Editing a nanobody against a bacterial cupredoxin

A phenylalanine in a loop near the end of the target chain lay against four side chains of the starting nanobody. The target was a cupredoxin domain-containing protein from a Thermoleophilaceae bacterium. All structures here were computed, and every change in binding reflects how a model rated the interface, not a measurement.

Target: MPAKRTLATTLALLVLAASGCGGDDEESGAGSAATGSQSAGGGSAEAKGAVGIKDFKFAPEAVKVKAGGTVTFANADGAKHNAQTDTDADGAFDTGDLQKGDSKAVSFDEPGTYAYYCVYHRFMTGTVEVSE

Starting nanobody: QVQLQESGGGLVQAGGSLRLSCAASGSPVSEYDVGWYRQAPGKLRELVAAITSEGITVYADSVKGRFTISRDNAKNTVYLQMNSLKAEDTAVYYCNANEPGIPNSPQYWGQGTQVTVSS

Structure prediction before any mutation:
Amino acid sequence: MPAKRTLATTLALLVLAASGCGGDDEESGAGSAATGSQSAGGGSAEAKGAVGIKDFKFAPEAVKVKAGGTVTFANADGAKHNAQTDTDADGAFDTGDLQKGDSKAVSFDEPGTYAYYCVYHRFMTGTVEVSE
Amino acid sequence: QVQLQESGGGLVQAGGSLRLSCAASGSPVSEYDVGWYRQAPGKLRELVAAITSEGITVYADSVKGRFTISRDNAKNTVYLQMNSLKAEDTAVYYCNANEPGIPNSPQYWGQGTQVTVSS
């Protein structure tokens, strides 16, 4: 859900599909529909994070989420990429191949720092920092 | 198989400049993605800059605007021009190459060259 920011994705459809959602009596236009979670008061980590892949870089290089949260990796490069940890790392993950325009959400249940890289371009690295 | 040899390190005063060289042999350097990494004592090795086989350059935020990576195919060498050096740039600098677009391709490392920036 990172990209509420342009979650146009799901939405693509769905933005319009506000009507297609079929929610009867639903106020789909409530911008603050979801009570903004700005009140958390303390932690800087979010329940959802996003990493963009462009120009052979992961951005942000370090993303923070809370345990139980998700991070979505989205590839805007024409080159194929992925994001994965070493296979023997605790909490190992692999987005699988991401072609231009593909995205993949990864869930993180345990606190920790997860260093990852693109297997096709080993200089491309990043971290997911998961807090309690 | 490519072999890499770094040179150009040394002692320099803060604000000064150095140019590191990564001379390749055994294969054309243009066939590889080449990166400069650095490691300071007690810290993890980190990417400083990279140049892809197609010539796209990438920089760590901490060096952007001060460092420039370039490649001279005729000399089979990748350079790292380091300007406006700071004490925090002190580290061993390593050159690395890997074949682009091949998953988990072998990485080739040089032996490193020490850069020490005095304040």

Numbering runs sequentially along each chain, with no antibody scheme. The phenylalanine, target F123, met binder D33, L47, A50 and T52. The binder's CDR2 also covered target F56 and K57, while CDR3 ran along target V119, Y120 and R122. Each round began from the best design so far, the parent sequence.

Round 1. E99->L and P103->V changed CDR3, where E99 had grazed target Y120 and P103 had rested on V119 and Y120. With both applied, predicted binding was maintained. L99 found no lasting partner and V103 kept only V119, suggesting that the two contacts with Y120 were dispensable.

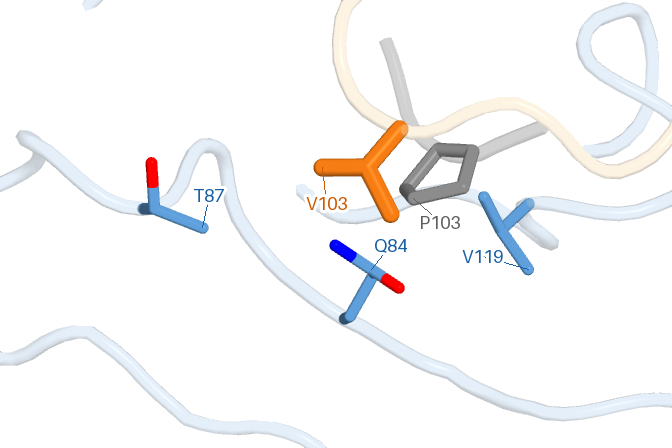
P103->V near target Q84, T87 and V119, with the old side chain gray, the new one orange and target residues blue. Only one of the repeated predictions is pictured each time, with dashes for its possible hydrogen bonds; some don't hold up in repeat predictions, and the text doesn't count them.

Round 2. I56->F replaced a CDR2 residue lying against target F56, and P103->A trimmed the proline on V119 and Y120. In this variant, modelled recognition equalled that of the parent sequence. Both new side chains kept the old partners, so pairing two aromatic rings brought no evident advantage.

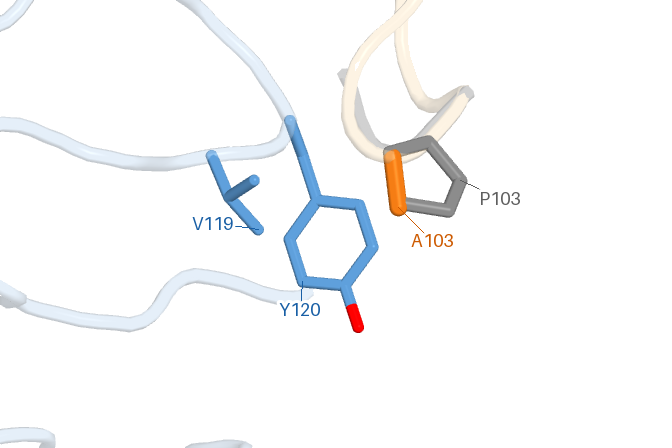
P103->A beside target V119 and Y120.

Round 3. G101->L and P103->L put two leucines into CDR3, where the glycine had shared a backbone hydrogen bond with target Y120 and the proline had touched V119 and Y120. The result was a probable impairment. L101 had no stable contact, and L103 reached only V119. Glycine allows backbone shapes that leucine resists, which may have mattered.

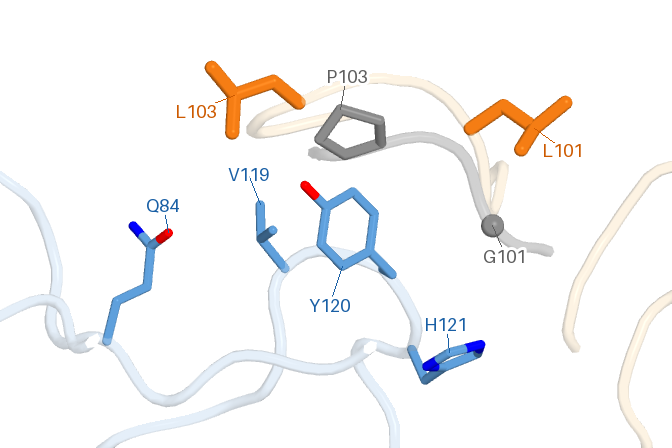
G101->L and P103->L with target Q84, V119, Y120 and H121.

Round 4. P103->L came alone, again replacing the proline on target V119 and Y120. It gave a predicted affinity that was conserved. The binder shifted, and L103 just brushed Q84 and V119. The previous loss therefore pointed to G101->L, alone or in combination.

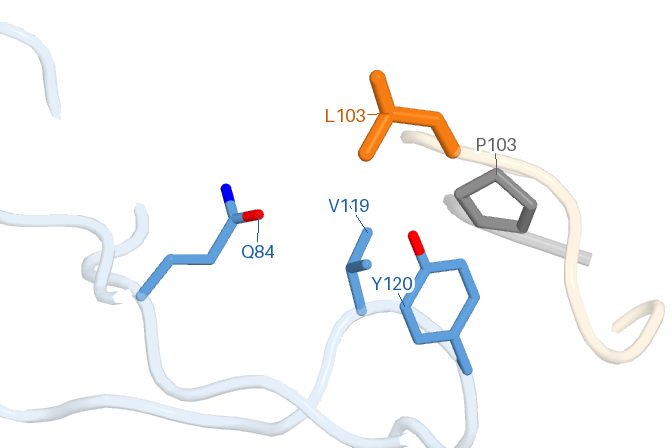
P103->L near target Q84, V119 and Y120.

Round 5. S105->P altered a CDR3 serine with no regular partner. The computed binding call was no change. The binder moved, P105 settled against target R122, and binder G101 lost its bond to Y120, perhaps an even trade.

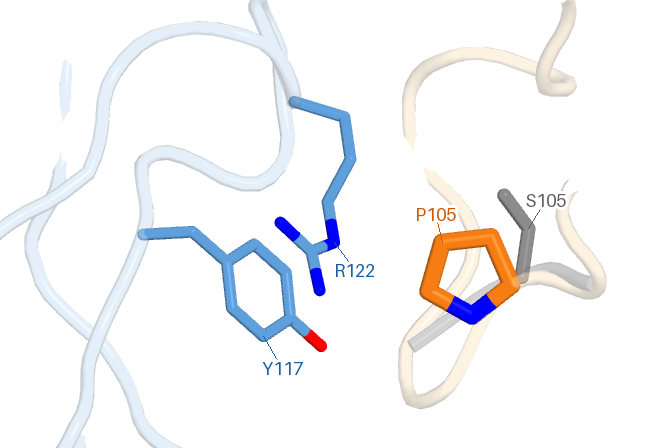
S105->P with target Y117 and R122.

Round 6. P28->L changed a CDR1 residue with no lasting contact, and Q107->E changed a CDR3 residue resting on target R122. Binding presumably held level. L28 remained unengaged, while E107 added a salt bridge to R122. Such pairs often repay little more than the cost of shedding water.

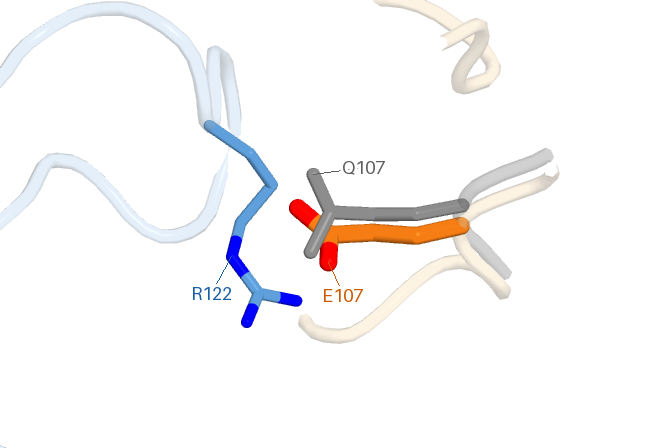
Q107->E beside target R122.

Round 7. E99->S and P100->L replaced two CDR3 residues that skimmed target Y120. Predicted recognition matched that of the parent sequence. S99 made no stable contact, and L100 only grazed V119 and Y120. Binder G101 moved its backbone bond from Y120 to V119, suggesting that the loop could sit in more than one way.

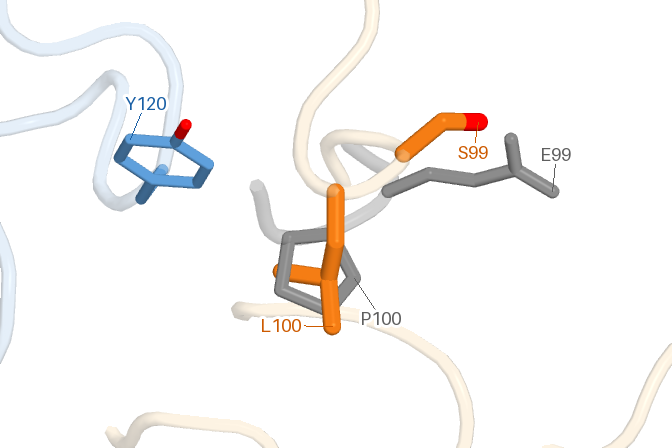
E99->S and P100->L near target Y120.

Round 8. D33->I changed a CDR1 residue on target F123, and V58->T changed a CDR2 residue on K57. The pair was a probable wash. Both new side chains touched F123, while binder S105 gained a hydrogen bond to R122 and G101 lost its bond to Y120. The ring apparently accepted polar and nonpolar neighbours of modest size.

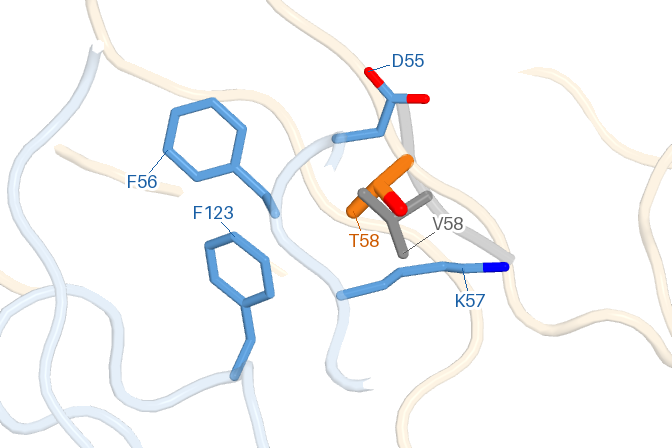
V58->T among target D55, F56, K57 and F123.

Round 9. E99->F and N104->H came together in CDR3, where E99 had brushed target Y120 and N104 had bonded backbone to backbone with V119. Modelled affinity was conserved. In a shifted pose, F99 had no regular partner, while H104 hydrogen-bonded to D86 and Y117 and touched T87. Binder V58 and Y59 let go of target K57, possibly cancelling the gains.

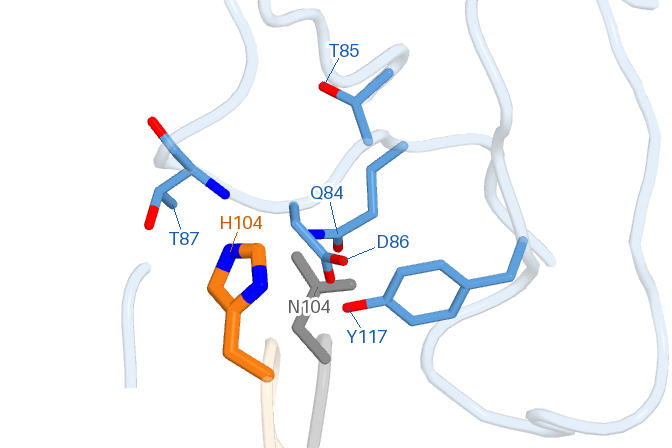
N104->H with target Q84, T85, D86, T87 and Y117.

Round 10. I102->W enlarged a CDR3 residue at the fringe of target V119 and Y120. The predicted call was no change. W102 merely grazed V119, so the added bulk seemed to find little to cover.

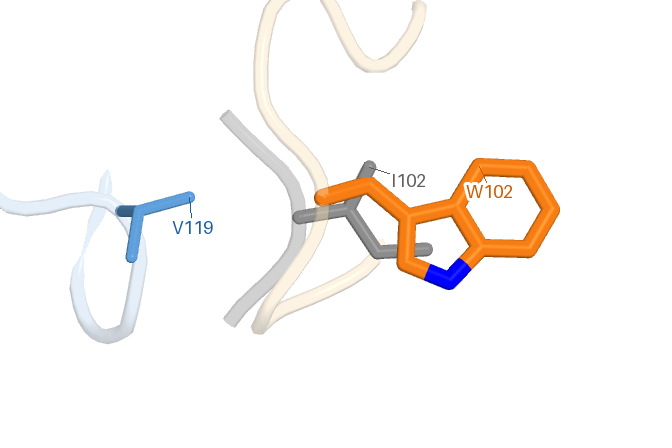
I102->W near target V119.

Round 11. P103->W replaced the proline on target V119 and Y120. With it applied, binding was presumably enhanced, and the variant became the parent sequence. W103 lay across Q84, D86 and T87 and hydrogen-bonded to the backbone of T85. Its broad ring and polar NH probably suited this patch in a way that valine, alanine and leucine could not.

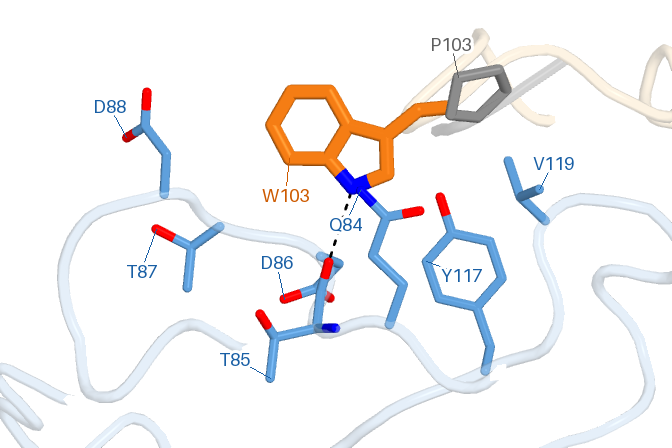
P103->W with target Q84 through D88, Y117 and V119.

Round 12. E99->D shortened a CDR3 side chain that now had no lasting target contact. Predicted recognition was poorer than in the parent sequence. D99 had no partner either, and the contacts left the loss unexplained.

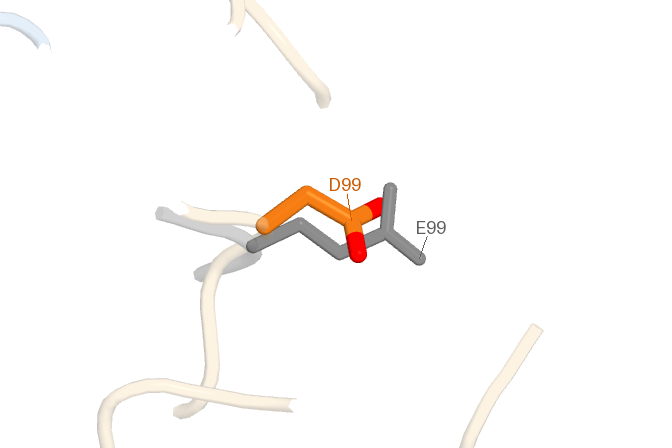
E99->D, with no target residue close enough to draw.

Round 13. G101->S and Q107->L changed CDR3, where G101 now shared a backbone bond with target V119 and Q107 lay on R122. This was a probable improvement, and both edits entered the parent sequence. S101 had no stable contact, while L107 stayed on R122, plausibly favoring the arginine's hydrocarbon stem. The binder shifted, bringing its D33 onto target F123 and its T52 onto F56, but breaking the salt bridge from its D61 to K57. Neither edit could be credited alone.

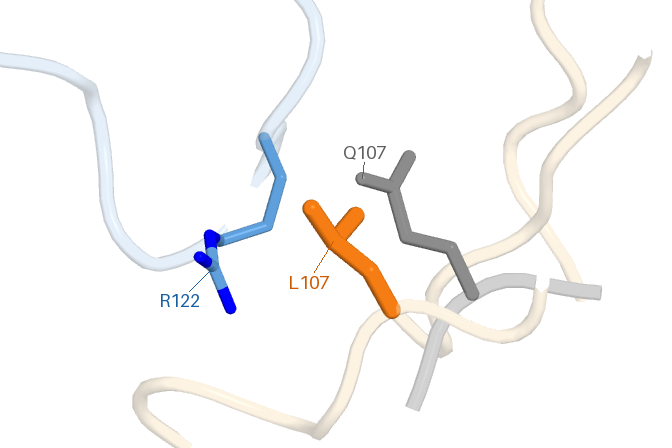
Q107->L beside target R122.

Round 14. T52->V changed a CDR2 residue on target F56 and F123. N98->D changed a CDR3 residue that touched R122 and hydrogen-bonded to the backbones of Y120 and R122. Predicted affinity was severely compromised. V52 kept its partners, but D98 traded the hydrogen bonds for a salt bridge to R122. The pose moved, and binder N104 lost Y117 and V119. Aspartate cannot donate hydrogen bonds as asparagine does, a plausible cause, although the edits were not separated.

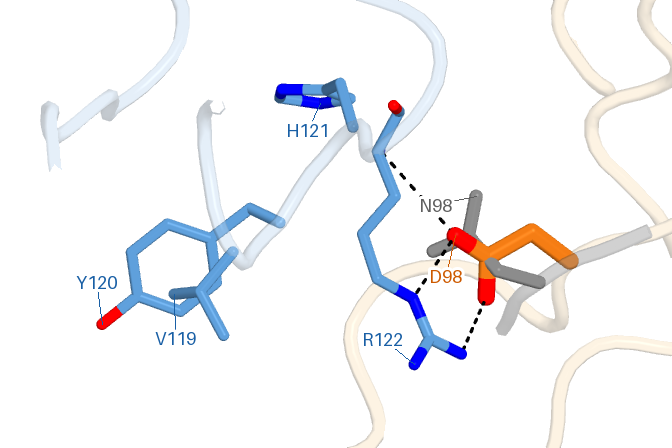
N98->D with target V119, Y120, H121 and R122.

Round 15. D33->Y and P106->F placed aromatic rings where CDR1 had touched target F123 and CDR3 had skimmed R122. The computed call was a large loss. The model could not place the binder reliably, so no new contacts could be read. Crowding at F123 or a reshaped CDR3 were both possible causes.

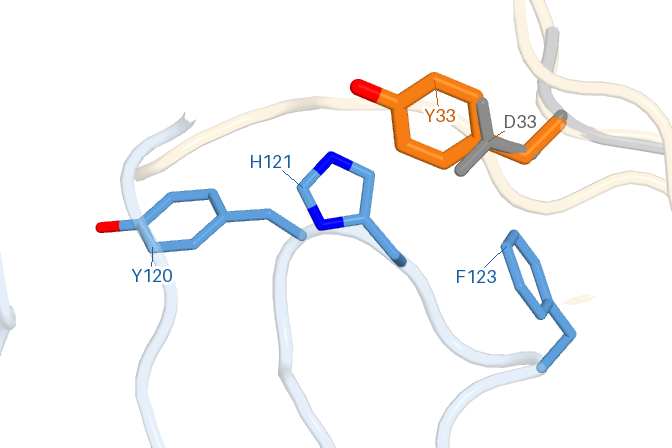
D33->Y laid onto the earlier pose, with target Y120, H121 and F123.

Round 16. E99->D changed the unpartnered glutamate, and W103->P replaced a tryptophan that by now lay on target V119 and Y120. With both applied, predicted binding was enhanced, and both were kept. D99 remained unengaged, P103 rested on Y120, and binder N104 gained contact with the side of Y117. The tryptophan had already left the patch around D86, which may have made it expendable. Since E99->D had hurt earlier, its effect seemed to depend on the surrounding loop.

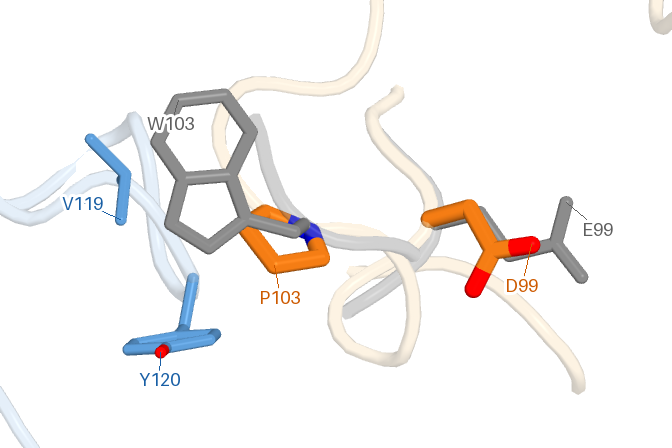
W103->P and E99->D near target V119 and Y120.

That variant was the best overall, with a confidently modelled interface and far better predicted binding than the start. It differed only by E99->D, G101->S and Q107->L.

Final nanobody: QVQLQESGGGLVQAGGSLRLSCAASGSPVSEYDVGWYRQAPGKLRELVAAITSEGITVYADSVKGRFTISRDNAKNTVYLQMNSLKAEDTAVYYCNANDPSIPNSPLYWGQGTQVTVSS

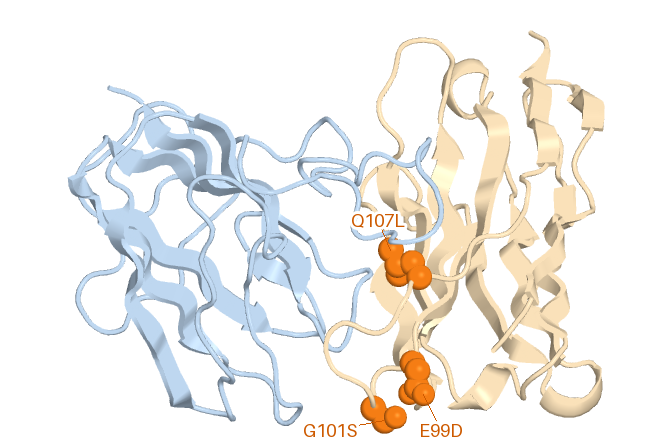
The whole final complex, with the target pale blue, the binder pale orange and the side chains that differ from the start as orange spheres.

The predictions favored surrounding target F123 and F56 with small or medium side chains, supplied by binder D33, L47, A50, T52, I56 and V58, while the backbone of Y59 held target K57. Along target Y117 to R122, they favored neutral hydrogen bonding from binder N98, N104 and S105, with P103 on Y120 and L107 on R122. Binder framework residues R45 and W109 also touched target L14 and L11, though neither was tested.

Salt bridges to target R122 came with no predicted gain, and tryptophan at binder position 103 helped in one setting only. The changes to avoid, each seen only within a losing pair, were aspartate at binder position 98 with valine at 52, leucine at 101 with leucine at 103, and aromatic rings at 33 and 106.